# Designing a nanobody against a rhodanese-like sulfurtransferase

Target, a rhodanese-like sulfurtransferase from Clostridia: MQIEMVTKEELLTMLNNLDVIVLNVLPRDWYEQAHIKGSISIPLEELPNHLNCLSKDKLIITYCASYECTSCIEAAELLANYGFNVKVYRGGTKEWIEAGLPWESST

Starting nanobody, numbered sequentially along the chain: QVQLVESGGGLVQAGGTLKLSCAASGSISHFYRRAWYRQAPGKQRELVASILGDGMTFYADSVKGRFTISKDNAENTLYLRMNSLKPEDTAVYYCKASTTEGRVIYLYWGQGTQVTVSS

Modelled complex:
Amino acid sequence: MQIEMVTKEELLTMLNNLDVIVLNVLPRDWYEQAHIKGSISIPLEELPNHLNCLSKDKLIITYCASYECTSCIEAAELLANYGFNVKVYRGGTKEWIEAGLPWESST
Amino acid sequence: QVQLVESGGGLVQAGGTLKLSCAASGSISHFYRRAWYRQAPGKQRELVASILGDGMTFYADSVKGRFTISKDNAENTLYLRMNSLKPEDTAVYYCKASTTEGRVIYLYWGQGTQVTVSS
Repeated sequence: MQIEMVTKEELLTMLNNLDVIVLNVLPRDWYEQAHIKGSISIPLEELPNHLNCLSKDKLIITYCASYECTSCIEAAELLANYGFNVKVYRGGTKEWIEAGLPWESST
Repeated sequence: QVQLVESGGGLVQAGGTLKLSCAASGSISHFYRRAWYRQAPGKQRELVASILGDGMTFYADSVKGRFTISKDNAENTLYLRMNSLKPEDTAVYYCKASTTEGRVIYLYWGQGTQVTVSS
């Protein structure tokens, strides 16, 4: 199986695209503290039970905390196995915030 | 391309020990992550243990203290030593490997090896 990665620059161009879902797969409390602007929260362990919330007609971009975090890759593999169109942003919340890119807190 | 072949499965009595091997072949420059998964009949495939390229390991709570993941980089072989086996460890065990090249993540699965633990 092959899964493409996107850069932070490419992801930035996609934030206002209604055909793109940016998916945070960290625990919900991590999402609430900091997340990429406009991204949604489905923790990796909950993802098999929430596939009906995602559209197969959209591009899904998974991300997690940092380059060392593997949760975004595991989520992307699961989604690809169910026929979703998926890519990975590996830089995560850490790279995104350090680069001064748009992020939000729900807390 | 990478091929993964598991071996070392079989029938063992409860309390017994098995050692699984996963031989990797093909053009591989670097494994980012390797792992063992298992799937019991009628259940979802679950992570058992993983090892990163730097040697850091993770274990599922159900096997922690009983199972040990290791690797032999010289022969591209991944191991799972399973001690104190229980009937609930009965499953097909799968080897998984993850690599990157450029902007692409490559994921490889073995075909599995059966482990059966009798009471």

All structures and outcomes here are computed predictions, untested by experiment.

## Round 1: R33K/V104T

What do lysine in CDR1 and threonine in CDR3 do to the starting binder? Computed binding goes up. R33 only rested against target T70 and E74, whereas K33 forms a hydrogen bond to T70 and a salt bridge to E74. T104 keeps valine's branched shape and its contact with target Q2, and adds a hydrogen bond to target E4. Either change could explain the gain. This design becomes the parent sequence, the basis for later rounds until something improves on it.

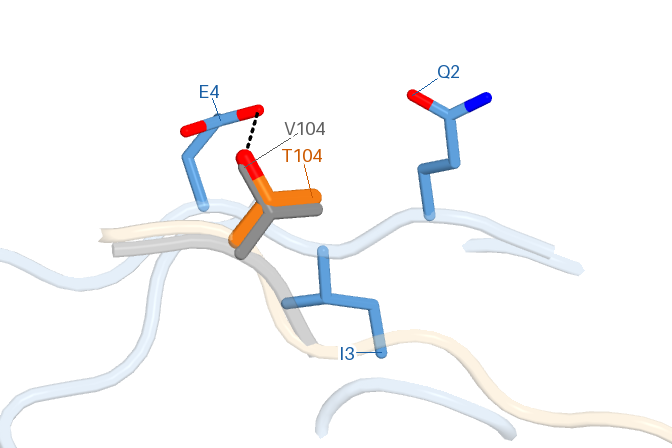
V104T beside target Q2, I3 and E4, with the old side chain gray, the new one orange and target residues blue. Only one of the repeated predictions is pictured each time, with dashes for its possible hydrogen bonds; the text follows the consensus of the predictions, so the two can differ.

## Round 2: R103Y/L107Y

How do two tyrosines fare in CDR3? Predicted affinity falls sharply, and the model cannot place the binder reliably. In the parent sequence, binder residues 103, 105 and 107 pair backbone to backbone with target M5, I3 and M1, like neighboring β-strands. Tyrosine cannot reproduce R103's salt bridge to target E10, and may crowd L107's site against target M1, I73 and E77.

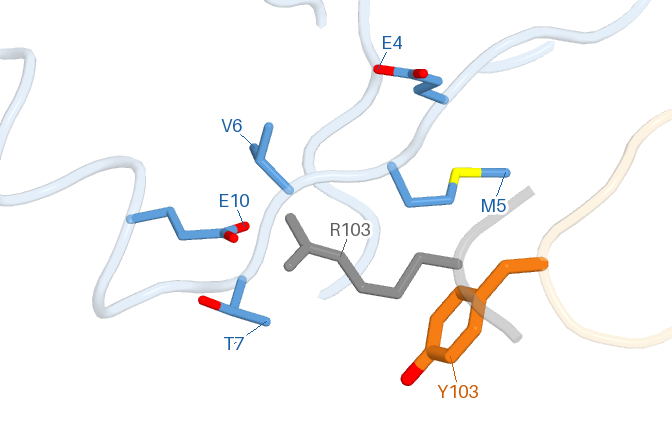
R103Y near target E4, M5 and E10.

## Round 3: K33W/T104H

What happens with rings at binder positions 33 and 104? The variant is a poorer predicted binder. W33 still touches target T70 but loses lysine's hydrogen bond and its salt bridge to target E74. H104 hydrogen-bonds to target Q2 instead of E4. Binder R103 gains a salt bridge to target E4, apparently too little to compensate.

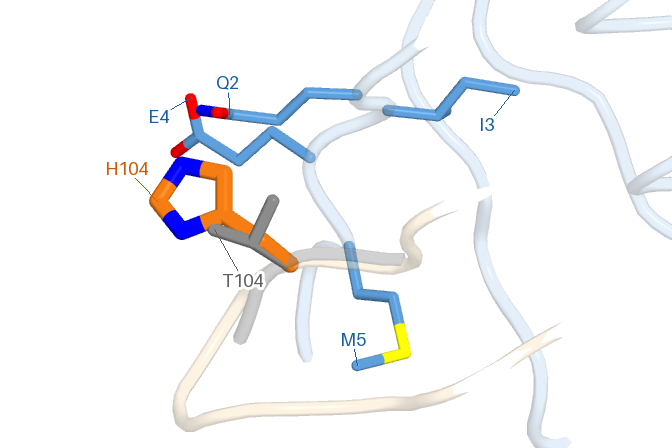
T104H beside target Q2 and E4.

## Round 4: R103H/T104D

What about histidine and aspartate side by side in CDR3? The calculation strongly disfavors them and finds no dependable binding arrangement. Histidine is shorter than arginine and mostly neutral, so it probably cannot maintain the salt bridge to target E10. Aspartate may also repel target E4, threonine's former hydrogen-bond partner.

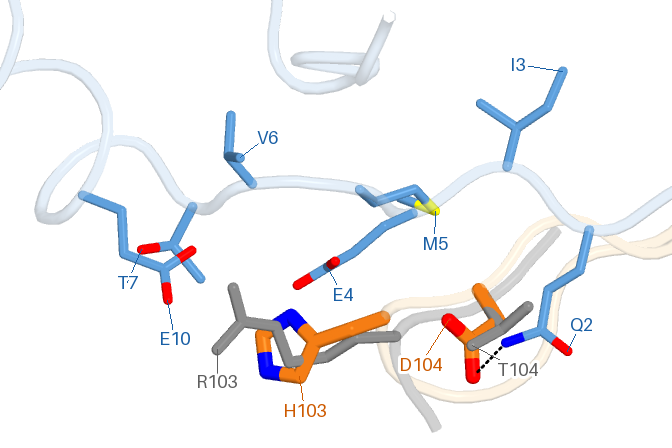
R103H/T104D with target Q2, E4, M5 and E10.

## Round 5: T100S/R103G

How does CDR3 respond to smaller residues? Computed binding goes down. S100 only grazes target M5, against which threonine packed. G103 retains backbone pairing with M5 but has no side chain to reach target E10. The pairing therefore survives without arginine, though the lost side-chain contacts probably matter.

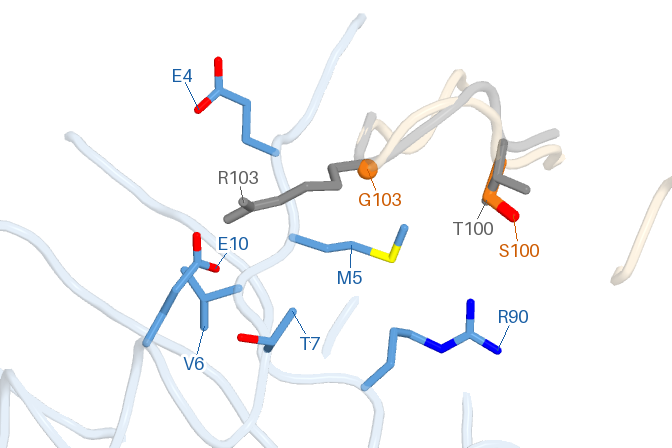
T100S/R103G near target M5, E10 and R90.

## Round 6: I105T/L107F

What follows from threonine and phenylalanine at these CDR3 positions? By the model, the design is much less likely to bind, and its placement is uncertain. I105 sat among target I3, M5, I73 and V88, a hydrophobic patch that a smaller, polar threonine should fill less well. The rigid ring at binder position 107 may add a problem of fit.

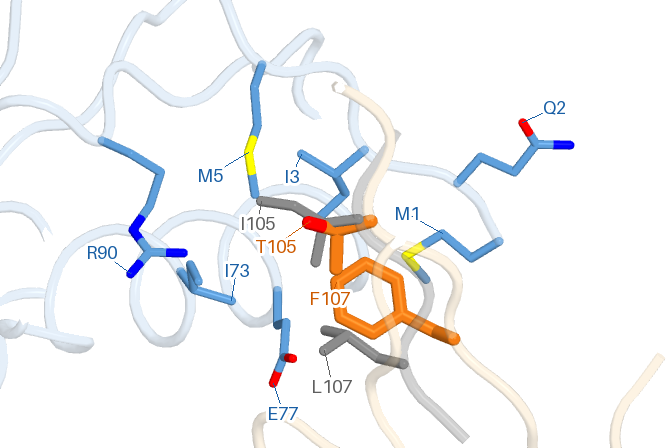
I105T/L107F with target M1, I3, M5, I73 and E77.

## Round 7: K96Y/R103I

What if two basic CDR3 residues become uncharged? Predicted affinity drops steeply, with no trustworthy model of the complex. K96 paired with target E77, and R103 with target E10. Neither replacement can form a salt bridge, which suggests that positive charge helps hold the binder on this acidic surface.

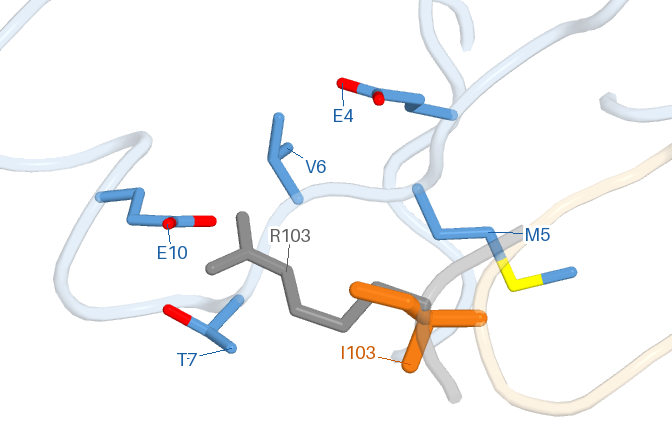
R103I near target E4, M5 and E10.

## Round 8: K33E/R103S

How do glutamate in CDR1 and serine in CDR3 compare with the parent sequence? They make a poorer predicted binder. E33 still touches target T70, but now carries the same charge as lysine's former partner, target E74. S103 keeps the backbone pairing and hydrogen-bonds to target E4, probably a weak replacement for the salt bridge to target E10.

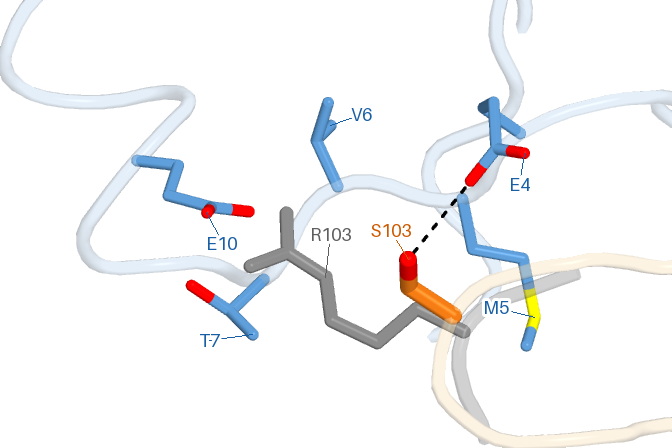
R103S beside target E4, M5 and E10.

## Round 9: Y32Q/L107N

What do amide side chains do in CDR1 and CDR3? Computed binding goes far down, and the binder has no reliable position. Y32 and L107 both lay against target I73. Polar amides are costly to bury and may cover this hydrophobic residue poorly.

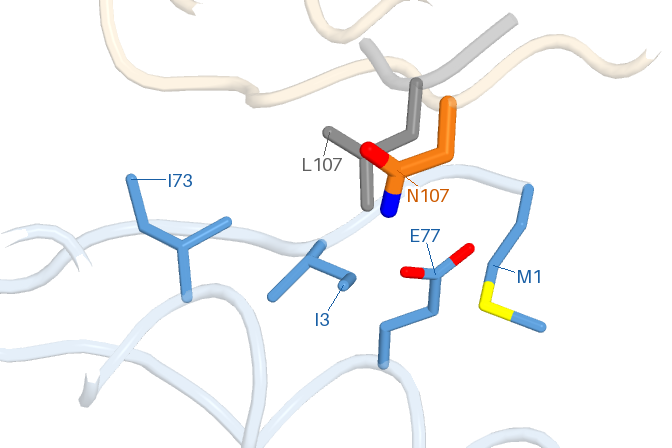
L107N near target M1, I3, I73 and E77.

## Round 10: Y32G/L107W

What comes of shrinking binder residue 32 while enlarging 107? The pair is heavily disfavored by the calculation. Glycine gives up the contact with target I73. W107 keeps its backbone pairing and spreads over target M1, Q2, I3 and E77, but it too leaves I73. Binder K33 also loses its polar bonds to target T70 and E74, so the disturbance seems to extend beyond the substituted sites.

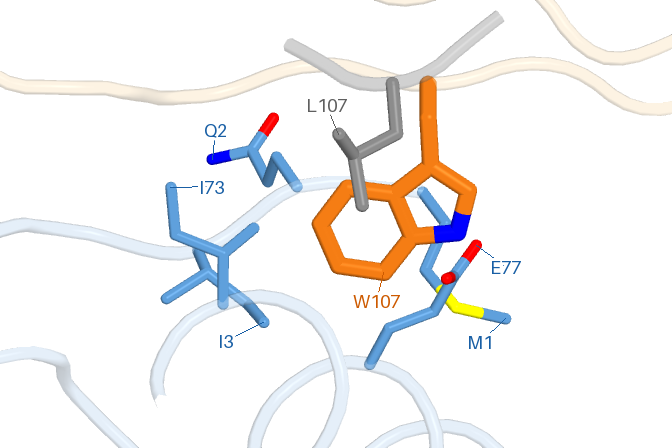
L107W with target M1, Q2, I3, I73 and E77.

## Round 11: K96R/I105W

How does CDR3 take to larger side chains? The model rates binding as far less likely and cannot settle on a complex. Arginine could in principle keep K96's salt bridge to target E77. The likelier difficulty is tryptophan, which may not fit isoleucine's space among target I3, M5, I73 and V88, though this round cannot separate the two.

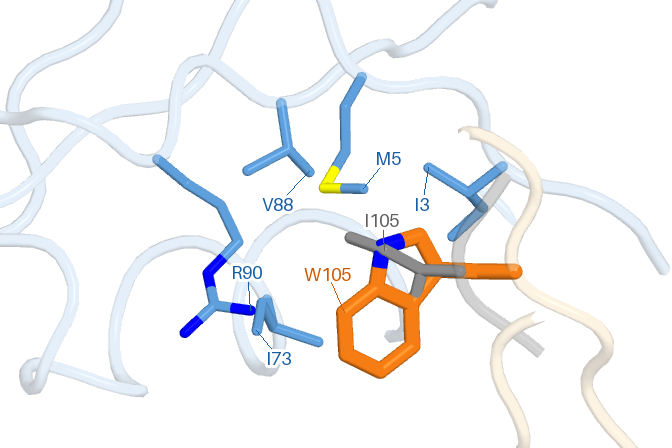
I105W among target I3, M5, I73 and V88.

## Round 12: T104Y/I105T

What is the effect of tyrosine followed by threonine in CDR3? Predicted affinity falls. Y104 lies against target Q2 and E4 without the hydrogen bond to E4. T105 keeps its backbone pairing and touches target I73, but no longer packs against target I3, M5 or V88. Because I105T gives a defined complex here, the larger drop in round 6 probably involved L107F.

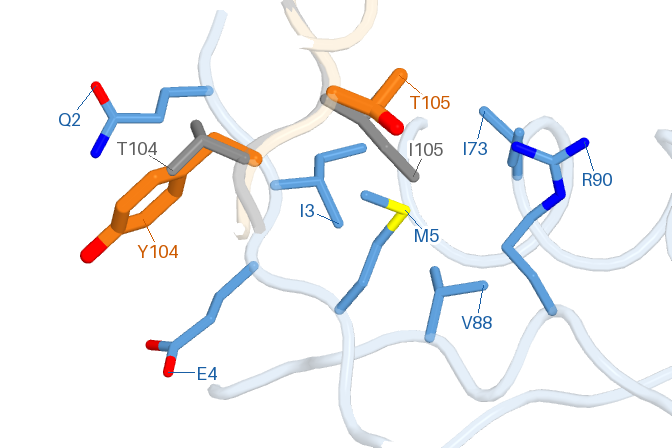
T104Y/I105T with target Q2, I3, E4, M5, I73 and V88.

## Round 13: R103K/Y106D

How do lysine and aspartate perform in CDR3? The result is a much poorer predicted binder. K103 retains the salt bridge to target E10 and adds one to target E4, while D106 replaces tyrosine's packing on target Q2 with a hydrogen bond. However, binder T104, I105 and L107 each lose a contact. Losing the aromatic ring or adding negative charge may be responsible, but lysine cannot be ruled out.

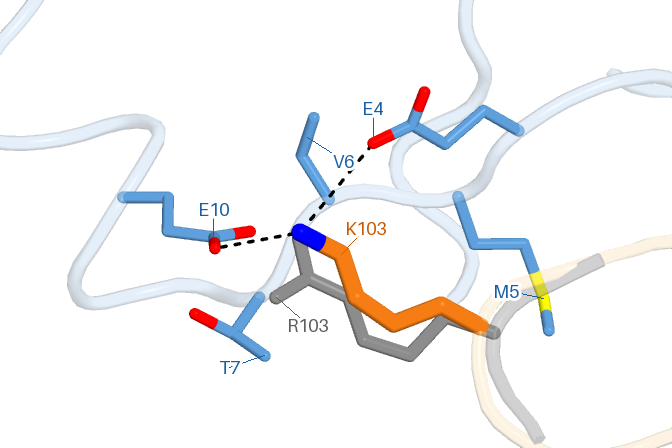
R103K beside target E4, M5 and E10.

## Round 14: Y32I/T100E

What do isoleucine in CDR1 and glutamate in CDR3 bring? Predicted affinity rises. I32 keeps tyrosine's contact with target I73 and also packs against target R90. E100 stays against target M5, as threonine did, and adds a salt bridge to R90, a positive spot on this acidic face. These gains apparently outweigh some lost packing by binder I105 and L107. Both substitutions enter the parent sequence.

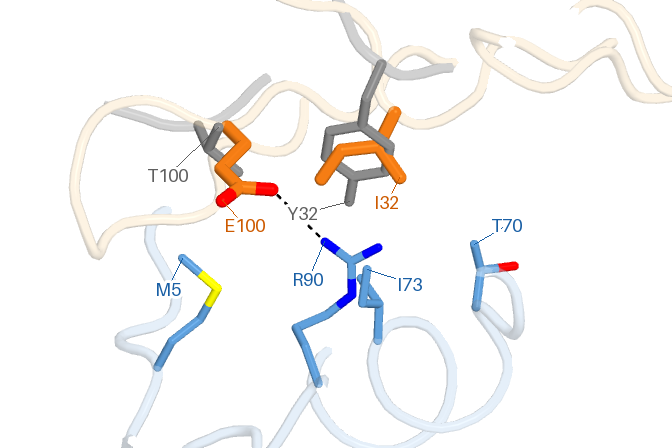
Y32I/T100E with target M5, I73 and R90.

## Round 15: L52Y/K96I

What happens with tyrosine in CDR2 and isoleucine in CDR3? Computed binding goes down sharply. L52 only brushed target E68 and T70, whereas Y52 hydrogen-bonds to target E74. I96 loses the salt bridge to target E77, and the binder shifts, with its K33 switching from E74 to E77. The new bonds seem not to replace the original arrangement of charges.

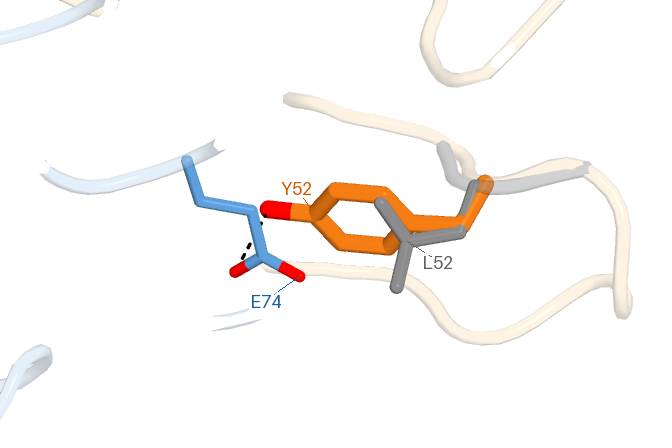
L52Y beside target E74, with the old binder laid onto the new pose.

## Round 16: I32V/L107H

How do valine in CDR1 and histidine in CDR3 fare? By the model, this variant is far less likely to bind. The shorter V32 hardly reaches target I73 and R90, which isoleucine packed against. H107 keeps its backbone pairing and its contact with target E77 but stops packing on target M1. Binder T104 and I105 lose contacts too, suggesting a looser fit along the strand.

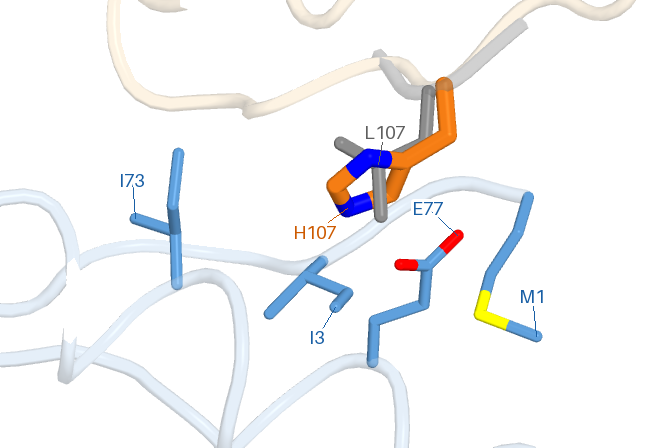
L107H near target M1, I3, I73 and E77.

## Round 17: I32R/L107P

What about arginine and proline at the same binder positions? The calculation disfavors them by a wide margin and leaves the binding geometry unresolved. Arginine would put positive charge where I32 met target R90. Proline lacks a backbone NH and restricts the chain, so it probably disrupts the pairing with target M1.

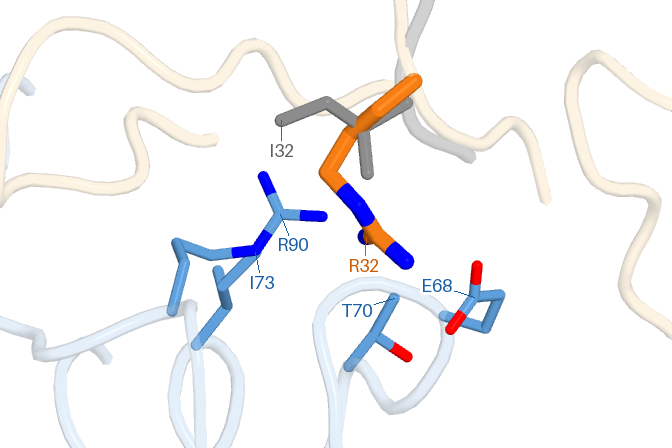
I32R near target I73 and R90, with the variant laid onto the earlier design's pose.

## Round 18: S98I/E100D

What do isoleucine and aspartate do within CDR3? They give a better predicted binder. S98 had no lasting target contact, but I98 packs against target I73, and binder I105 and L107 regain their packing on target I3 and I73, respectively. The shorter D100 loses the salt bridge to target R90 and only skims target M5. Hydrophobic packing is thus the likelier source of the gain. Both substitutions join the parent sequence.

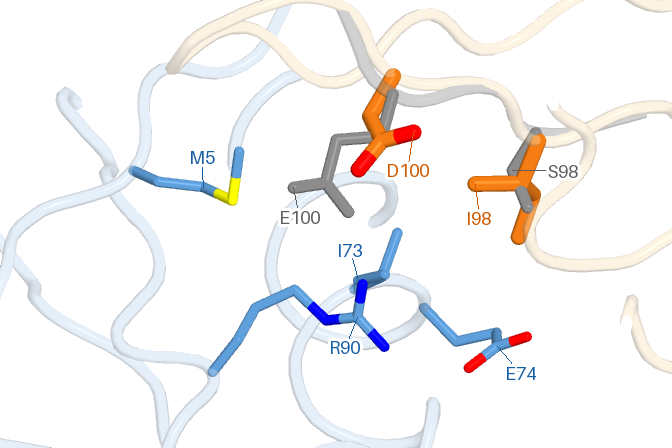
S98I/E100D with target M5, I73 and R90.

## Round 19: F31W/D100Q

What changes with tryptophan in CDR1 and glutamine in CDR3? Computed binding stays about the same. Neither phenylalanine nor tryptophan at binder position 31 holds a contact with the target. Q100 packs on target M5 and hydrogen-bonds to target R90, and the contacts do not explain why this brings no gain. The parent sequence is kept.

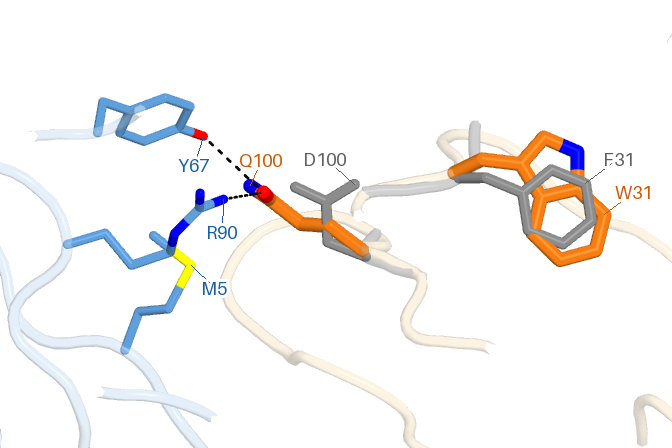
F31W/D100Q with target M5, Y67 and R90.

## What the predictions favor against this target

The best design comes from round 18. It carries Y32I/R33K/S98I/T100D/V104T and is a far better predicted binder than the starting nanobody, with a confidently modelled interface.

Final sequence: QVQLVESGGGLVQAGGTLKLSCAASGSISHFIKRAWYRQAPGKQRELVASILGDGMTFYADSVKGRFTISKDNAENTLYLRMNSLKPEDTAVYYCKAITDEGRTIYLYWGQGTQVTVSS

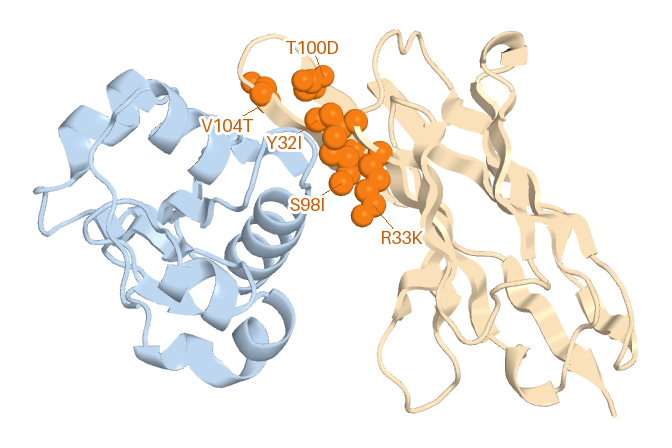
The final complex, with the target pale blue, the binder pale orange and side chains that differ from the start as orange spheres.

Substitutions came in pairs, so preferences at single positions are inferences. The predictions favor a CDR3 that pairs through the backbone of residues 103, 105 and 107 with the target's N-terminal segment. Along it, a small hydroxyl side chain at 104 suits target E4, and Y106 covers target Q2.

Around target I73, they favor medium-sized aliphatic side chains: binder I32, I98, I105 and L107, with I105 also reaching target I3, M5 and V88. Around that core, positive charges match the target's glutamates: binder K33 with E74, K96 with E77 and R103 with E10. Framework W109 also hydrogen-bonds to target E77. Binder positions 31 and 100 appear more tolerant.

The changes to avoid, by these calculations, are removing those positive charges, placing acids at binder positions 33, 104 or 106, making 105 polar or bulky, and replacing L107 with a ring or a polar side chain.